Substitutions in a nanobody designed against a cupin domain

The target is a cupin type-2 domain-containing protein from the FCB group.

Target sequence: MDIRRQTGKRDRSKFRGAHNDTVLVQPIFDSLNADEIRPGVLGYTPCWAMLKPGMTVEAHHHETPEFYVFTQGKGQMSLDGQSFEVYEGMSVNIPSNVVHEVANSATAAEPLMWLSIGLSV

Starting nanobody, numbered sequentially like the target: DVQLQESGGGLVQAGGSLRLSCAASGSIFGLFEIGWWRQAPGKEREFVARIDIEQYKKLADSVKGRFTISIDSAENTLALQMNRLKPEDTAVYYCFANRYGEYWGQGTQVTVSS

Backbone model:
């Protein structure tokens, strides 16, 4: 087994824009070929996500259910039109086709960061 | 290092349909972006459609409503369904991917006759 194929490191220089450059993401593994990280096993590739102060991932929905684990900062999230604060250590389950939005305040001292995992349906 | 191989090009009459495919050498869902560009003779290469790592799709205005971009999870391939083809769609179609670098396929010819 090649351990480099099965590992990754969060690295700000490896983040790239998604959702019209509103959120920055990095796949959590360095290799495209880490075992079980592929279509048909996971719905989306697991990613680190970073939302800079003042940015919003606009409300959207999709069939793939997912969950977030927040790793840094504070922000606001909505599920099905119900808003709540999110913060480091909080987990949020996002069921299939539930509308969700994530926002970081323009006055935030740091980015809002989380792990995102999409599940197969 | 990502390798991309297109297929499905050919000759079709105006109003017809074609489906292009692109095979990738690694998990297609791990790419920051994968999509299609095209180049007609004497013209610059132009954007057609893409899917980003978050499954967000974008199509050029000139093809919206006629072309559909999708990923086949089981085959690990990108597809471009091209309907209501026009002579202006005649071009070499290139698969393109971004993952800490830009990667291009060799291209597949699409020719739409009147």

All structures and effects on binding described here are computed predictions, not laboratory measurements.

1. The Q55N/Y100M variant is predicted to bind far worse than the starting sequence, which remains the working design. Binder Y100 in CDR3 originally lies against target K14 and R16 and hydrogen-bonds to the K14 backbone, while Q55 in CDR2 only grazes target Y44. Methionine lacks tyrosine's ring and hydroxyl, but with no reliable pose neither substitution can be singled out.

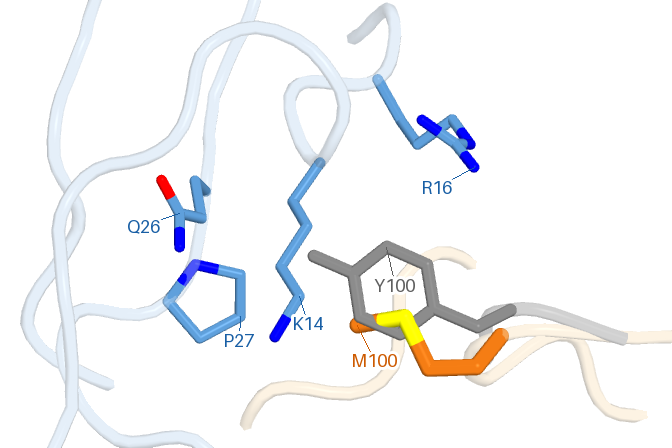
Y100M overlaid on the earlier pose near target K14 and R16, with the old side chain gray, the new one orange and target residues blue. Here and below, any dashes link polar atoms that lie close in one sampled model; the text counts only contacts that most of the models share.

2. When F29Y and I53Y are tried, modelled binding drops sharply, and both are discarded. In the working design, F29 in CDR1 rests on target P39, and I53 in CDR2 meets target P27, T45 and C47. Tyrosine adds bulk and polarity at both sites, which may crowd them, although the variant cannot be placed with confidence.

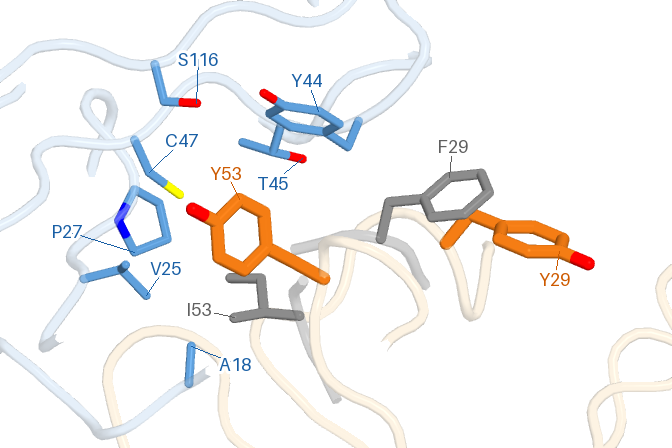
I53Y and F29Y with target P27, Y44, T45 and C47.

3. For L31F, predicted affinity shows no real departure from the working design, which is retained. Either side chain at this CDR1 position lies against target L32. Binder F29 gains a backbone hydrogen bond to target T45 and other small contacts appear, but I53 loses touch with T45, so the changes may cancel.

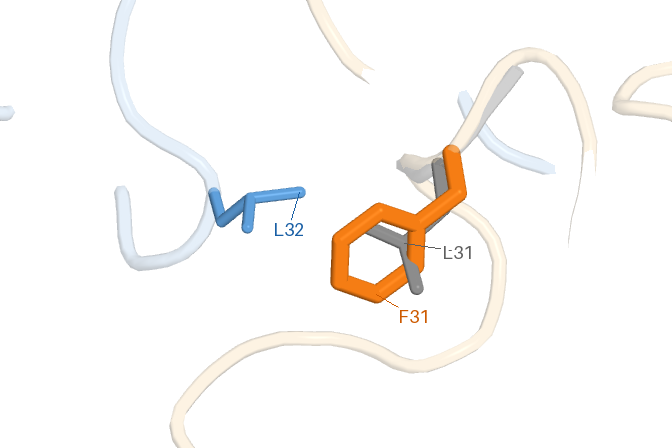
L31F beside target L32.

4. With F32L and I53L in place, predicted binding falls steeply, and the pair is rejected. Binder F32 in CDR1 normally spans target R16, V25 and P27, the last of which also meets I53. Both replacements remain hydrophobic, yet no dependable pose emerges, suggesting that shape matters at one or both positions.

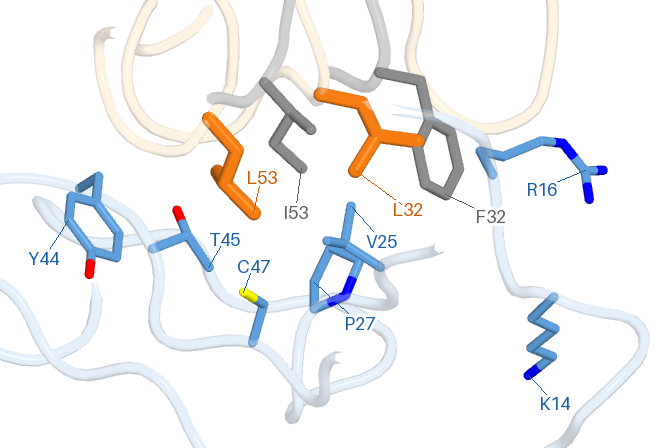
I53L and F32L with target R16, V25, P27, T45 and C47.

5. R50Q with E54M yields a binder expected to grip the target more firmly, and it becomes the working design. In CDR2, position 50 makes no lasting target contact before or after. At position 54, methionine keeps glutamate's contacts with target A18 and V25 and exchanges H19 for C47; binder F29 also reaches target T45. An uncharged, flexible chain plausibly suits this nonpolar patch better than a carboxylate, though R50Q may contribute indirectly.

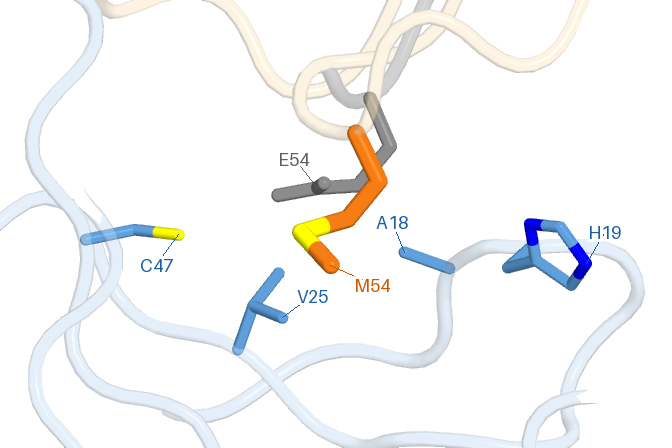
E54M among target A18, H19, V25 and C47.

6. The Y100L variant is predicted to bind far worse and is dropped. Leucine keeps neither tyrosine's hydrogen bond to the target K14 backbone nor its contact with K14 and R16. The nanobody shifts, with CDR1 leaving target L32, P39 and T45 for A34 and D35. This lone substitution suggests that Y100 anchors the pose.

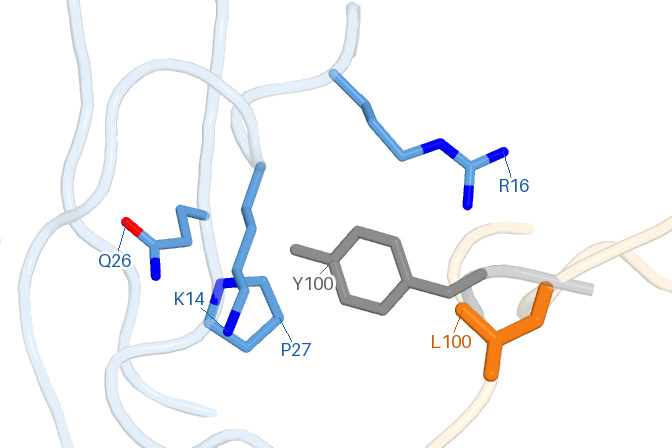
Y100L near target K14 and R16.

7. Trying D52N lowers modelled binding greatly, so aspartate stays. Binder D52 in CDR2 touches target A18 and hydrogen-bonds to the H19 backbone, whereas asparagine scarcely reaches either. Binder Y56 also loses target N20, and F29 loses T45. As the two side chains are similar in size, the carboxylate probably matters as a hydrogen-bond acceptor.

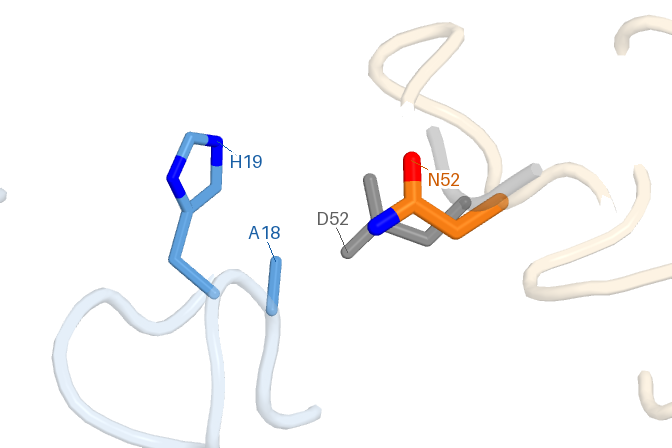
D52N beside target A18 and H19.

8. For F32W with I53F, computed affinity marks a large decline from the working design, and neither is kept. The original side chains converge on target P27, with F32 also covering target R16 and V25 and I53 reaching C47. Larger aromatic groups may not fit there, but the lack of a credible pose leaves this uncertain.

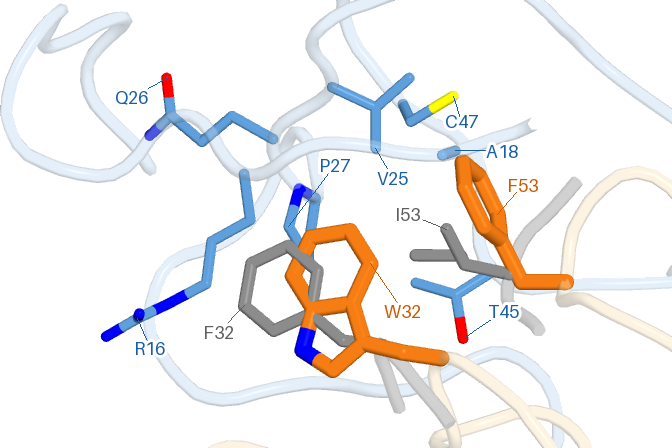
I53F and F32W around target R16, V25, P27 and C47.

9. With F29N and Y56L in place, predicted binding stays about level, and the working design is unchanged. Asparagine retains target P39 and T45 and adds R38 and Y44, while binder S27 gains a hydrogen bond to the target L32 backbone. In CDR2, leucine keeps tyrosine's contact with target H19 but loses N20. Gains and losses may offset each other.

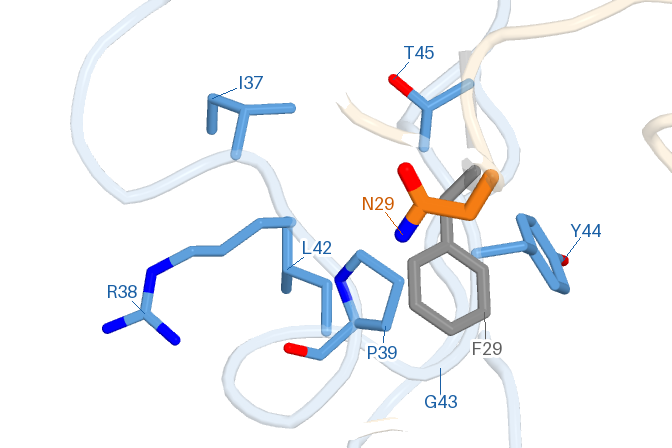
F29N with target R38, P39, Y44 and T45.

10. F29N alone yields a binder predicted to hold the target about as firmly as the working design, and it is not adopted. Asparagine keeps target P39, gives up T45 and adds R38 and Y44. This loop therefore seems to accept a small neutral polar residue, and comparison with design 9 implies that Y56L costs little.

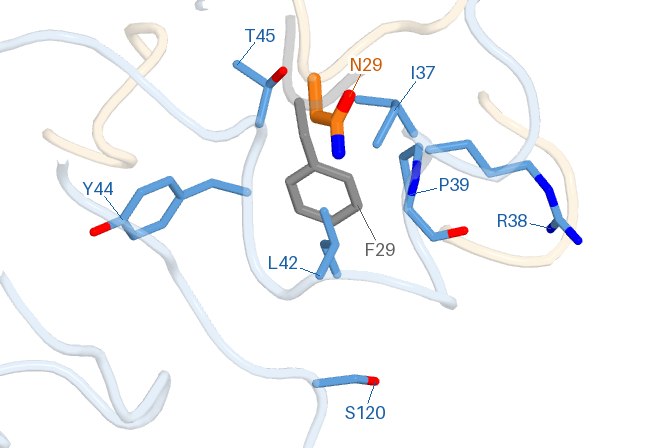
F29N beside target R38, P39 and Y44.

11. The L31F variant, now made alongside R50Q and E54M, is predicted to bind better and becomes the working design. Phenylalanine still meets target L32, while binder I28 in CDR1 and framework I71 gain contact with target P39. The larger ring may help seat CDR1 against this loop. The contacts do not establish why the same substitution was neutral in design 3.

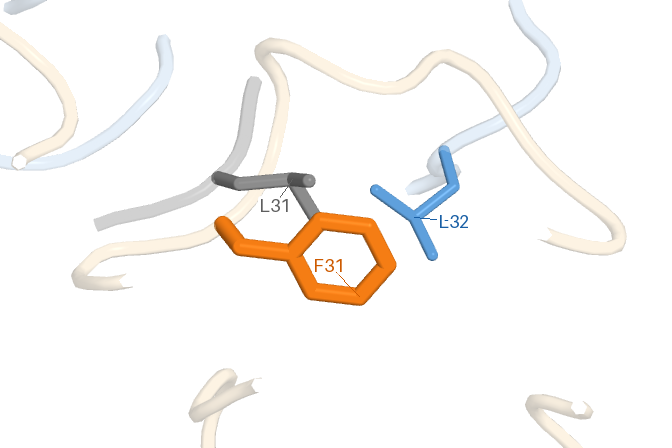
L31F next to target L32.

12. When F29R and I53Y are tried, modelled binding drops severely, and both are set aside. In the working design, binder F29 now nestles among target I37, R38, P39 and L42 through T45. Arginine would bring positive charge near target R38, and tyrosine would enlarge the side chain facing target P27, T45 and C47. Without a trustworthy pose, either could be responsible.

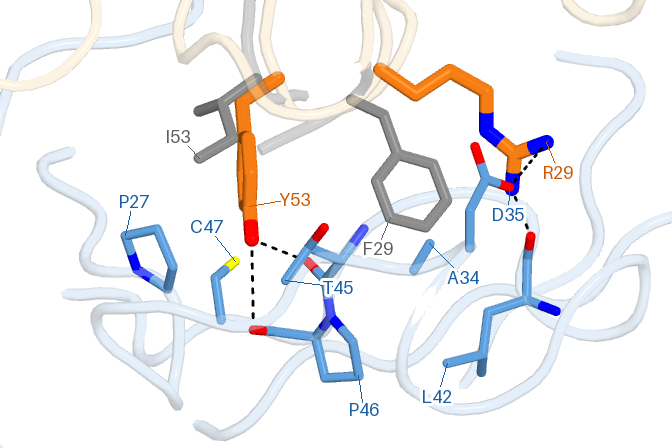
F29R and I53Y with target P27, L42, T45 and C47.

13. For G30R with Q55G, predicted affinity declines greatly, and the working design stands. Arginine in CDR1 merely brushes target N33 and T45, while glycine at 55 gives up most of glutamine's contact with target Y44. Binder S27 loses its hydrogen bonds to the backbones of target L32 and I37, and I28 leaves P39. CDR1 may need the compact, flexible G30, although the two effects are not separated.

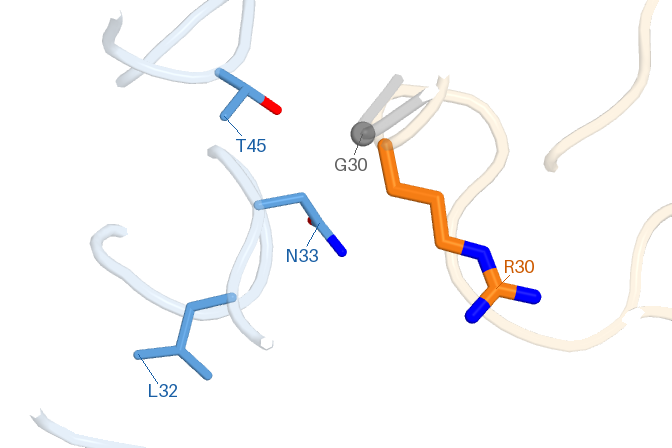
G30R near target L32, N33 and T45.

14. With F29D and F32I in place, predicted binding falls, and neither is carried forward. Aspartate touches only target P39 and Y44, with a backbone hydrogen bond to T45, and isoleucine keeps target R16 and P27 but loses V25. Binder M54 also parts from target Y44 and C47. Reduced nonpolar coverage is a plausible cause.

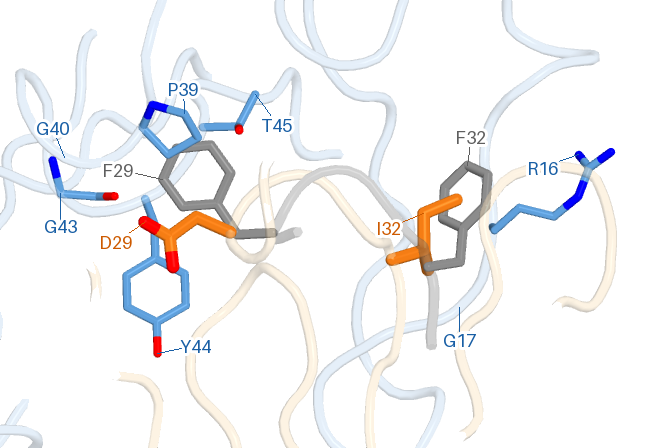
F29D and F32I with target R16, P39, Y44 and T45.

15. I28M with Y56T yields a binder expected to grip less firmly, so both are discarded. Methionine loses isoleucine's contact with target P39. Threonine hydrogen-bonds to target H19 in place of tyrosine's contact with H19 and N20, and binder M54 loses target C47. The new bond apparently does not repay the lost packing.

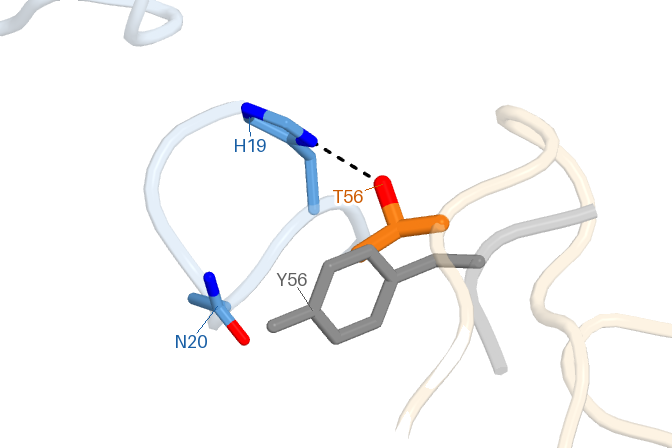
Y56T beside target H19 and N20.

16. The F29Y/F32M variant is predicted to bind far worse and is rejected. Methionine preserves phenylalanine's contacts with target R16, V25 and P27, but tyrosine at 29 retains only target P39 and Y44. Binder S27 loses its hydrogen bonds to target L32 and I37, and I28 leaves P39. CDR1 seems to be unseated, though either substitution could cause this.

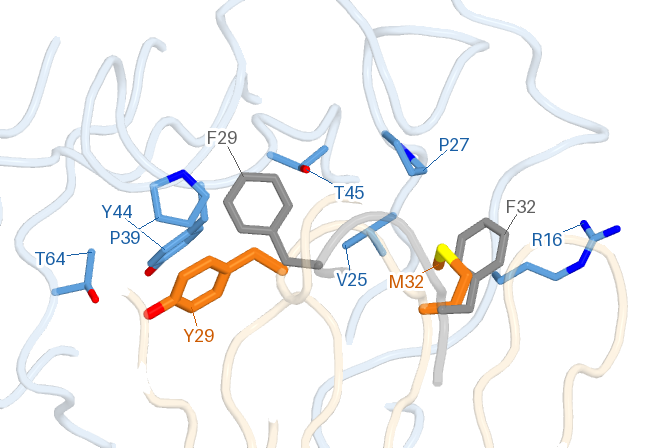
F29Y and F32M with target R16, V25, P27, P39 and Y44.

17. Trying I53K with K58E lowers modelled binding drastically, and the working design is kept. Lysine would put a charge where isoleucine meets the largely nonpolar surface of target P27, T45 and C47. In CDR2, K58 only skims target N20, making position 53 the likelier cause, but no convincing pose is available to check this.

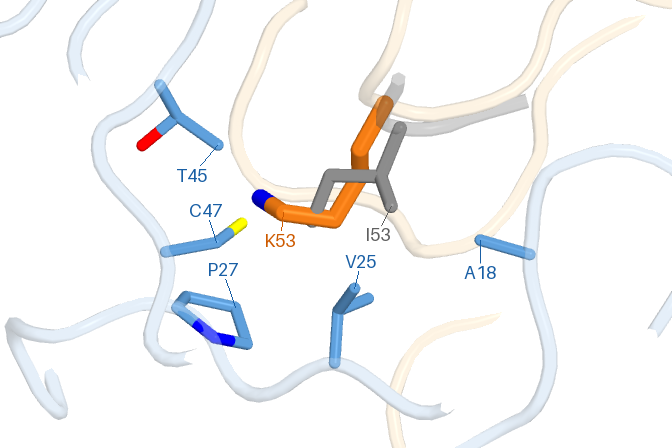
I53K overlaid on the earlier pose near target P27, T45 and C47.

18. For F29Y with Y100F, computed affinity is far below that of the working design, and neither is adopted. The hydroxyl-free F100 still lies against target K14 and R16 but loses the hydrogen bond to the K14 backbone. Y29 gains one to the target G43 backbone while losing I37, L42 and T45. Both changes may be costly, since each also affects a position altered in earlier setbacks.

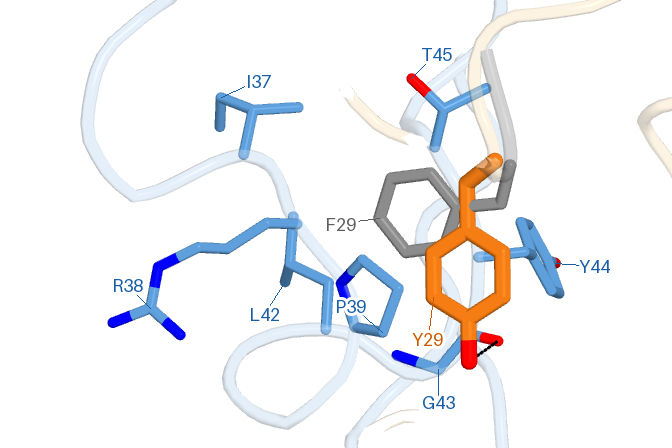
F29Y among target R38, P39, G43 and Y44.

19. With D52E and Q55Y in place, predicted binding falls, and both are dropped. Tyrosine maintains glutamine's contact with target Y44, but glutamate loses aspartate's hydrogen bond to the target H19 backbone. Binder M54 leaves target A18 and V25, and Y56 leaves N20. Together with design 7, this suggests that position 52 needs aspartate's length as well as its charge.

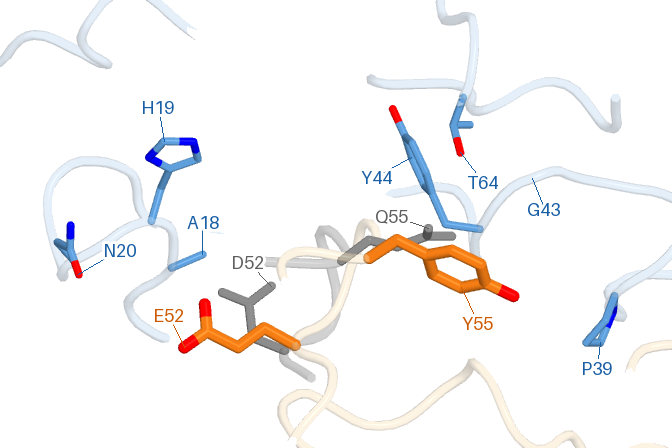
Q55Y and D52E with target A18, H19, N20 and Y44.

The best overall is design 11, which carries L31F, R50Q and E54M. It has a confidently modelled interface and is predicted to bind far better than the starting nanobody.

Final sequence: DVQLQESGGGLVQAGGSLRLSCAASGSIFGFFEIGWWRQAPGKEREFVAQIDIMQYKKLADSVKGRFTISIDSAENTLALQMNRLKPEDTAVYYCFANRYGEYWGQGTQVTVSS

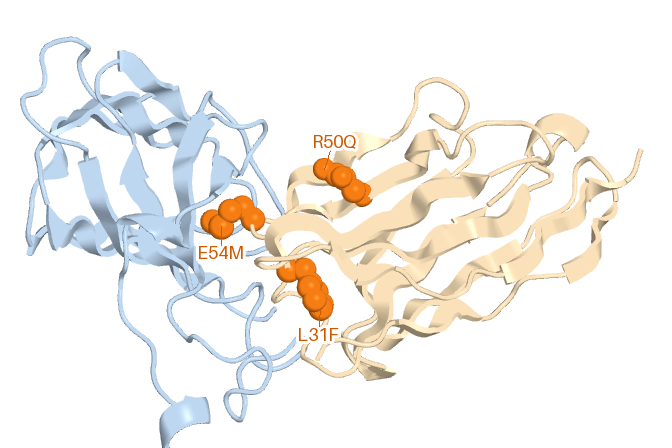
The final complex, with the target pale blue, the binder pale orange and side chains that differ from the start as orange spheres.

The predictions favor a hydrophobic centre flanked by precise hydrogen bonds to the target's backbone. Binder F32, I53 and M54 cover the patch formed by target A18, V25, P27 and C47, calling for an aromatic ring, a branched aliphatic chain and a flexible uncharged chain, respectively. The evidence at these positions comes only from paired substitutions. The clearest requirements are aspartate at binder position 52, bonded to target H19, and tyrosine at 100, bonded to target K14 and lying against R16.

In CDR1, the predictions favor phenylalanine at 31 against target L32, at least alongside Q50 and M54, with S27, I28 and G30 left intact. Phenylalanine at 29 fits the target loop around P39, and asparagine was tolerated there before L31F was added. They argue against replacing D52 or Y100, even conservatively, and, less directly, against altering F32 or I53 or placing tyrosine or a charged residue at 29.